Fitting a helical minibinder to a DUF4345 protein

How does a small protein grip a surface that is partly oily and partly charged? Nonpolar side chains must fit together, while any polar group taken out of water needs a new partner. A mostly helical site on a DUF4345 domain-containing protein from Actinomycetes poses this problem to an 87-residue minibinder.

The target sequence is: MAESDSSRRGLQRTLAMLAVIPMASAIGEIVRGPQGVPGGSPDVAPTVDSSLRYANVFKFAVAAAMWPQLGRVEQSPVVTFALSTIFVGGLARLRSWRQRGRPHPITVAAIALETFGVAGLLAWQKSLASSSTPPQT

The starting binder is: SLPNIKSIATFVALHILLTLDAIAAIKQVKKDKKEDSKGMSGKEREAFIKESNDGIAQLKDVRDAAIAAVIIAYDFLMKEIKEYLAQ

Co-folded model of the target and the binder:
């Protein structure tokens, strides 16, 4: 029980810190457009530029939605949904890599985090949910 | 719970909008690629077509990720509704 509470706090802190990465990335890409991406270029069609900035608002929102839920991190379907969505984003980047080649090294690290790292976080959440007595009122 | 239902439904709706935006953007870039390339020649035309195709591929990745997010969110939404109605 004390070990479960320590593990729960560890997951809470990890998610709070790791959520900063997609939120900061999204802000940079919204403000600077495609050149805000590692190795990116401002030379894209106006429609592509507009749509990529729009999509980054949703990236920001998904990551930010986890923070109000950290009090119930292992019991929150919003946290699970947010992590699952990030994982799908990582798979989409892997598809881009297969089609167009290796991206910038920073993006390669992000893909590893979004896939293997997020899968580990989902497993951590599930393990904690299975072993915890949830705080209920 | 009802707050969870509202939150997840909002994400479903927003990602449907993102999907629709990506679809519309793909169509517009394809149209612009065809129309604007008519006034170009040589290396300029090749670079423009390549850039347009790269942009289309990026938008298709956004579209597909948004669709997957809708599918995932809908699954969670249905679970939350069932739990709420079972009370």

All structures and binding changes here are computed, with none measured in the lab. Each trial makes one replacement in the parent, meaning the best binder so far.

Is Leu18→Trp harmful or helpful to the complex? It is predicted to be very harmful. In the parent, this leucine on the first helix rests against the target's Tyr54, Ala55 and Phe58. With tryptophan, the binder cannot be placed reliably on the target, perhaps because the double ring is too large for the space. Leucine stays.

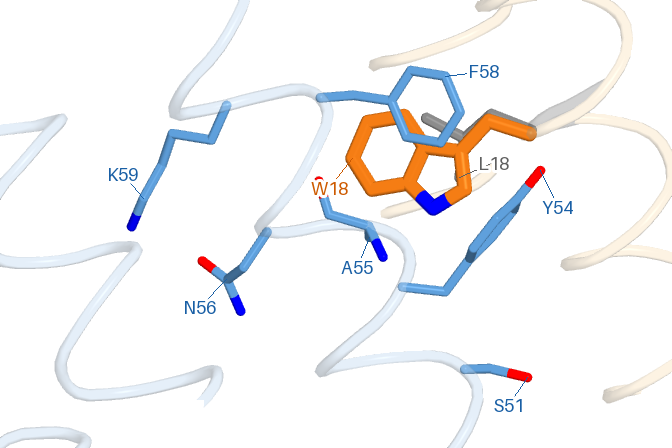
Leu18→Trp is overlaid on the parent's pose, with the old side chain gray, the new one orange, and target residues including Tyr54, Ala55 and Phe58 blue. Only one of the repeated predictions is pictured each time, with dashes for its possible hydrogen bonds; some don't hold up in repeat predictions, and the text doesn't count them.

Assume Asp32→Leu is introduced. Is binding predicted to drop? Yes, steeply. Asp32, farther along the first helix, only grazes the target's Thr47, yet the leucine variant has no dependable modelled position. So slight a contact does not explain the loss. The parent keeps its aspartate.

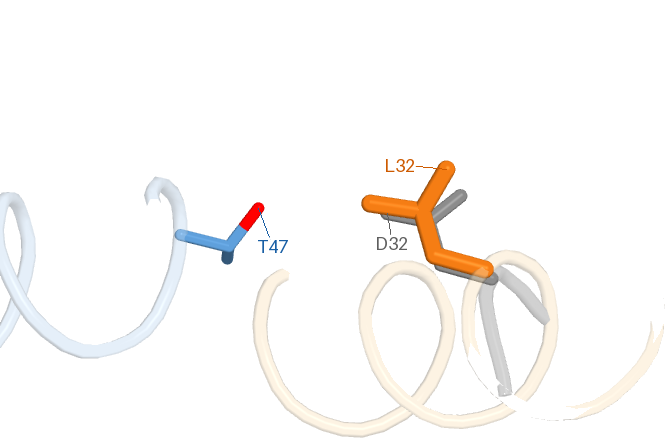
Asp32→Leu is overlaid on the parent's pose beside target Thr47.

Should the Asn4→Asp variant bind worse than the parent? No, it is predicted to bind far better. Near the start of the first helix, asparagine lies against the target's Pro77. Aspartate keeps that contact and adds a salt bridge to target Arg72, while binder Phe11 gains a contact with target Ala61. The two side chains are almost the same size, so the new charge is the likely cause. This variant becomes the parent.

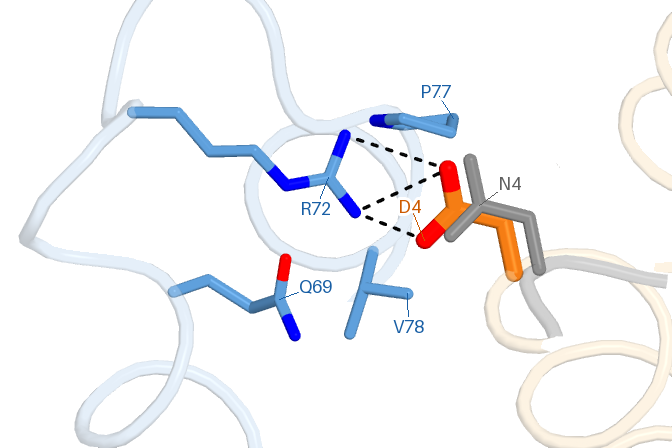
Asn4→Asp is shown with target Gln69, Arg72, Pro77 and Val78.

Would Leu18→Val leave the design binding any differently? Yes, much more weakly in the prediction, and no convincing arrangement of the complex emerges. Valine is shorter than leucine and less suited to a helix, so it may fail to reach the target's Tyr54, Ala55 and Phe58. Together with tryptophan, it suggests that shape matters here as well as oiliness. Leu18 is retained.

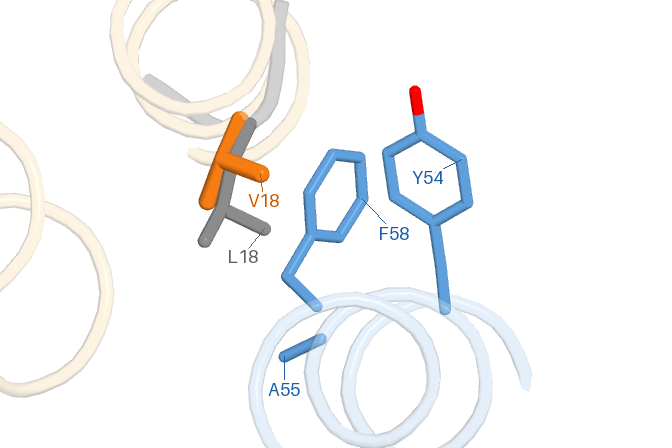
Leu18→Val is overlaid on the parent's pose with target Tyr54, Ala55 and Phe58.

Should Asp61→Ser go into a round of affinity maturation? No, it seems to undermine predicted binding badly. Asp61, on the second helix, pairs with target Arg100 in the starting design and with Arg95 in the current parent. Serine loses the salt bridge and merely brushes target Ala92. A small neutral hydroxyl is probably a poor substitute for a carboxylate beside arginine.

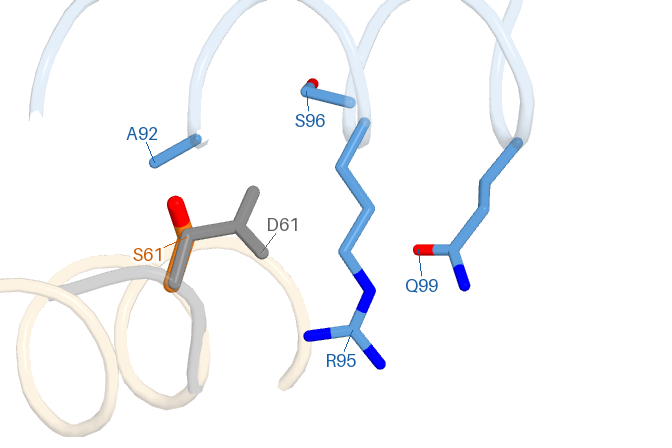
Asp61→Ser is shown with target Ala92, Arg95, Ser96 and Gln99.

Would Asp64→Pro compromise the binder's hold? Yes, the modelled hold suffers greatly, so the parent stands. Asp64 also forms a salt bridge with target Arg95, and with proline the binder's placement becomes uncertain. Proline both removes the charge and lacks the backbone hydrogen that a helix relies on, so either effect could be responsible.

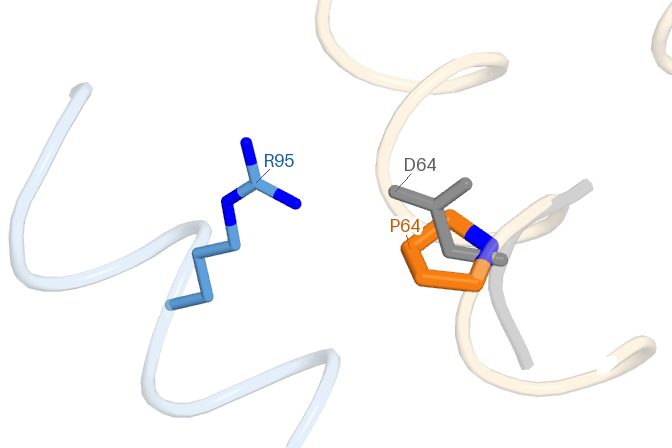
Asp64→Pro is shown with target Arg95.

Does Leu14→Met help or harm the complex? Neither, as the prediction is roughly neutral. Both side chains reach from the first helix to the target's Phe58, and flexible, nonpolar methionine appears to do the same job as leucine. Binder Glu51 picks up contacts with target Asp43 and Val44 without evident benefit, and the replacement is not carried forward.

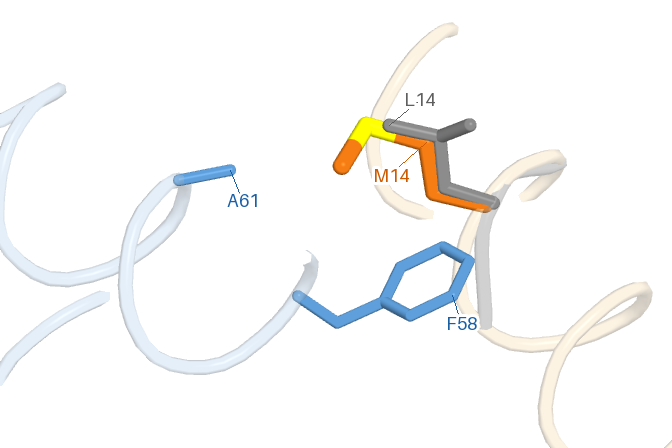
Leu14→Met is shown with target Phe58 and Ala61.

Suppose Phe11→Glu is made. Is binding expected to fall? Yes, by a wide margin. The parent's ring, on the first helix, nestles among the target's Ala61, Val62, Ala65 and Phe81, whereas the variant finds no trustworthy fit. Glutamate would bring a charge into a nonpolar patch with nothing to balance it, which is probably costly. Phe11 remains.

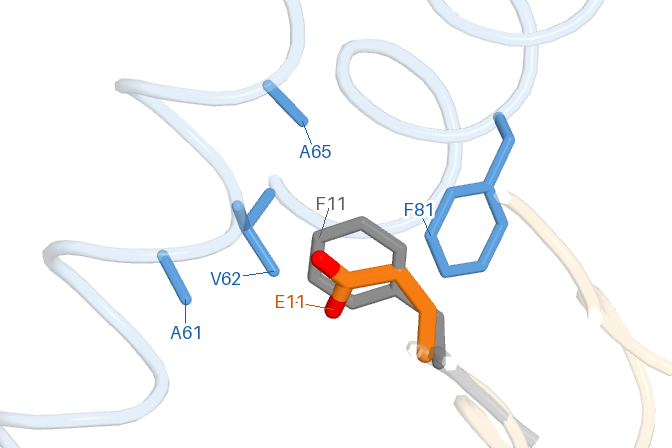
Phe11→Glu is shown with target Ala61, Val62, Ala65 and Phe81.

Should the Asp21→Glu variant bind less well than the parent? Yes, far less well by the computation, and it is set aside. On the first helix, Asp21 hydrogen-bonds to target Ser51 and leans on Tyr54. Glutamate preserves both interactions and presses against Ser51 too, while binder Glu51 gains contacts with target Val44. These contacts do not account for the drop, though the extra carbon may force a strained fit.

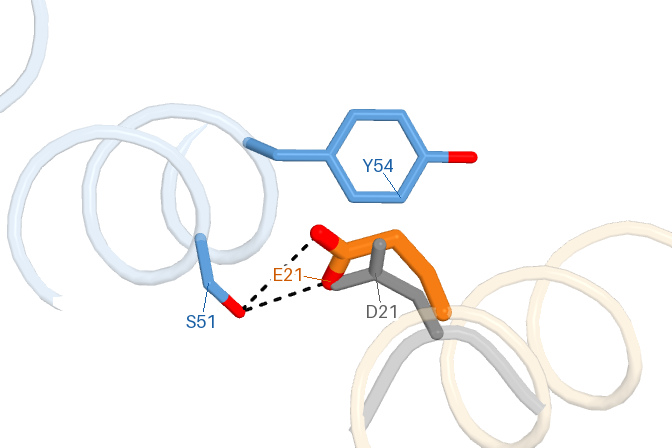
Asp21→Glu is shown with target Ser51 and Tyr54.

Would Phe11→Gly make any difference to binding? Essentially none is predicted. Of the ring's contacts, only a faint touch on target Phe81 survives. Binder Val62 also leaves target Ala55, while binder Glu51 gains packing and a backbone hydrogen bond at target Val44, which may compensate. Set beside glutamate, glycine suggests that this patch tolerates a gap better than a charge. The parent is unchanged.

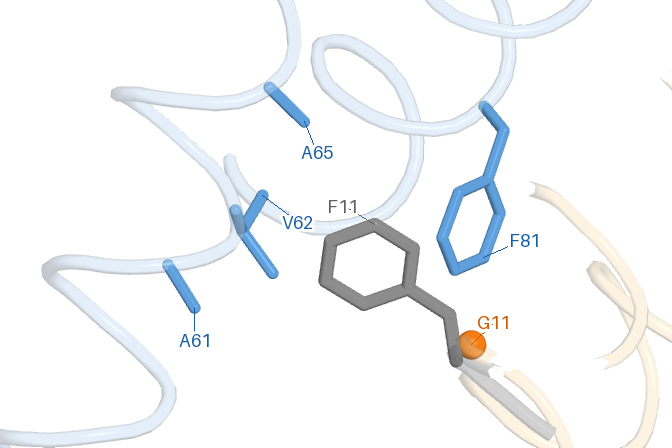
Phe11→Gly is shown with target Ala61, Val62, Ala65 and Phe81.

Does Ala73→Phe belong in an affinity-maturation round? No, it sharply weakens predicted binding. This alanine on the second helix meets target Phe81, and phenylalanine reaches Thr85 as well. Elsewhere, however, binder Ile8, Val62 and Ile72 lose their contacts with target Pro77, Ala55 and Phe81, respectively. The bulky ring plausibly props the surfaces apart.

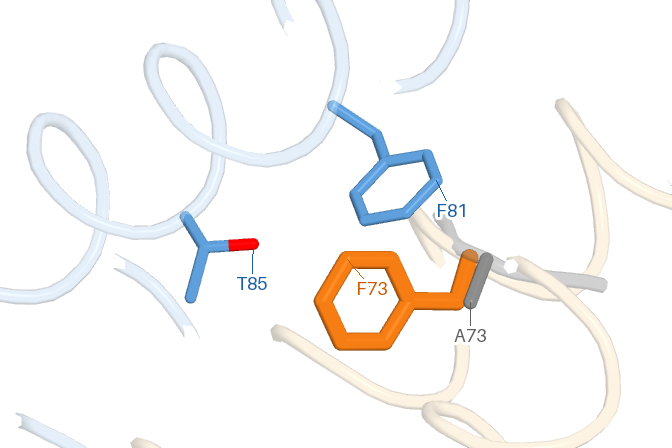
Ala73→Phe is shown with target Phe81 and Thr85.

Is Leu17→Phe likely to loosen the binder's hold? No, the predicted hold stays about the same. From this spot on the first helix, leucine and phenylalanine alike only skim the target's Tyr54, so the ring seems to have little to engage. Binder Asp54 gains a contact with target Arg100, but the parent keeps Leu17.

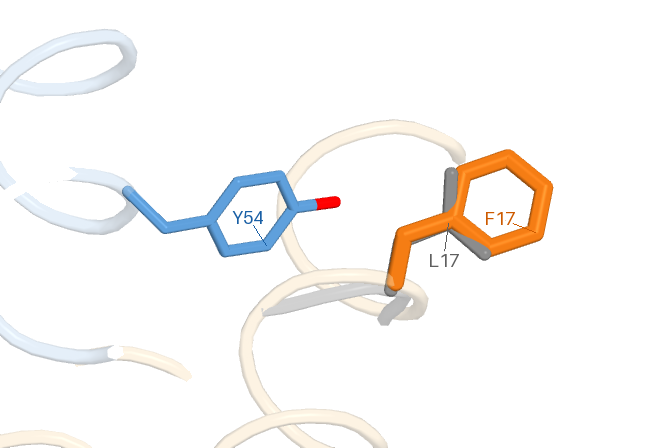
Leu17→Phe is shown with target Tyr54.

Is Asp61→Gly helpful or harmful? It is strongly harmful in the prediction and is not kept. The salt bridge to target Arg95 disappears, and glycine makes no lasting contact in its place. Glycine may also loosen the second helix, but the missing charge is what it shares with serine.

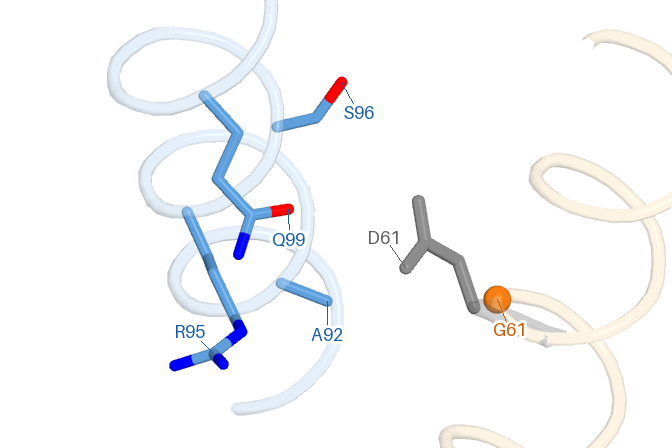
Asp61→Gly is shown with target Ala92, Arg95, Ser96 and Gln99.

Assume Asp61→Thr is introduced. Does predicted binding drop? Yes, heavily, and the binder has no well-defined placement. Threonine cannot supply the charge that pairs with target Arg95. Three neutral residues of different shapes have now fared poorly here, which points to the carboxylate as the feature that matters. Asp61 stays.

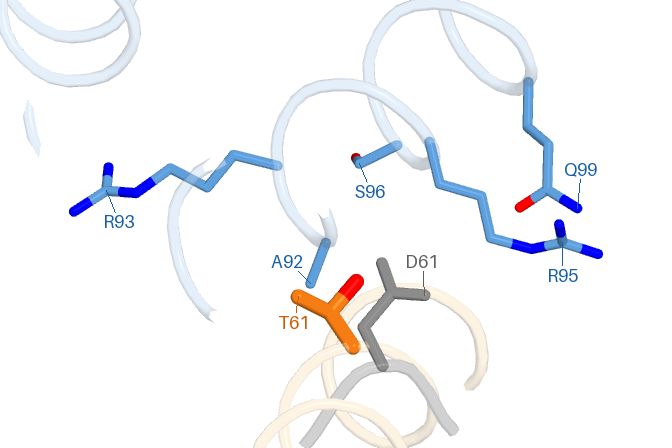
Asp61→Thr is shown with target residues including Ala92, Arg93 and Arg95.

Should the Ile8→Leu variant bind worse than the parent? No, it is expected to bind better. Isoleucine on the first helix contacts target Pro77, while leucine touches both Pro77 and Phe81. The two have the same atoms, but leucine branches farther from the backbone, which may let it span this nonpolar surface. Leu8 joins Asp4 in the parent.

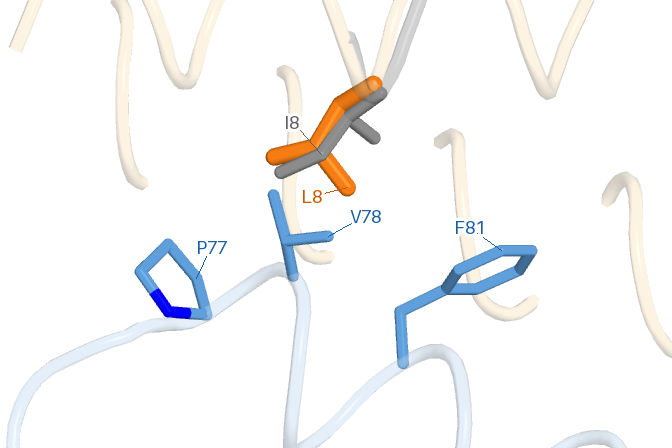
Ile8→Leu is shown with target Pro77, Val78 and Phe81.

Would Asp4→Leu change how the design binds? Yes, it is predicted to bind far more weakly, with no reliable docking arrangement. Leucine could in principle still cover target Pro77, but it cannot form the salt bridge to Arg72. This supports the inference that charge is what makes aspartate better than asparagine here. Asp4 is retained.

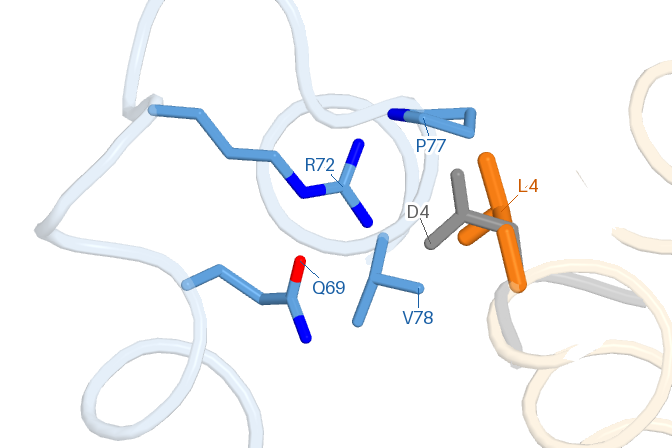
Asp4→Leu is overlaid on the parent's pose with target Gln69, Arg72, Pro77 and Val78.

Should Glu51→Lys go forward into affinity maturation? Yes, it seems to boost predicted binding. On the second helix, glutamate lies against target Val44 and hydrogen-bonds to its backbone. Lysine gives up that bond, contacts both Asp43 and Val44, and forms a salt bridge with Asp43. Turning a like charge into an opposite one probably outweighs the loss of a bridge that binder Asp61 makes to target Arg100 in this parent. Lys51 is kept.

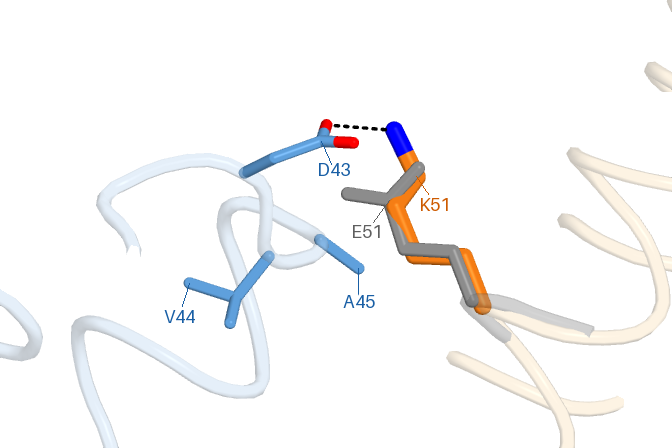
Glu51→Lys is shown with target Asp43, Val44 and Ala45.

The best design of the series carries Asn4→Asp, Ile8→Leu and Glu51→Lys. It is predicted to bind far better than the start, and its interface is modelled with confidence.

Its sequence is: SLPDIKSLATFVALHILLTLDAIAAIKQVKKDKKEDSKGMSGKEREAFIKKSNDGIAQLKDVRDAAIAAVIIAYDFLMKEIKEYLAQ

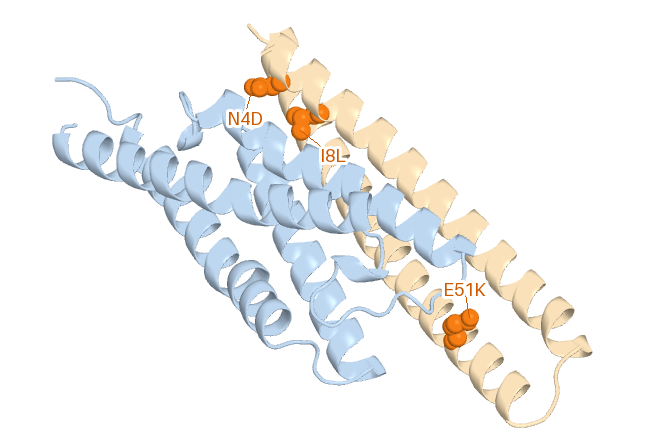
The whole final complex is shown with the target pale blue, the binder pale orange, and side chains that differ from the start as orange spheres.

What, then, does this target want? The predictions favor matched charges around a closely fitted nonpolar center. On the binder, that means aspartate at 4 for target Arg72, aspartates at 61 and 64 for target Arg95, and lysine at 51 for target Asp43, although position 64 is tested only with proline. They also favor leucine at 8 against target Pro77 and Phe81, leucine at 18 against target Tyr54, Ala55 and Phe58, a short aspartate at 21 for target Ser51, and a small alanine at 73.

There is some latitude in the binder, since glycine at 11, methionine at 14 and phenylalanine at 17 each leave predicted binding about level. The predictions argue against neutral residues at 4 or 61, an acid at 11, tryptophan or valine at 18, a longer acid at 21, proline at 64 and a bulky ring at 73. They also disfavor leucine in place of Asp32, even though that residue hardly meets the target.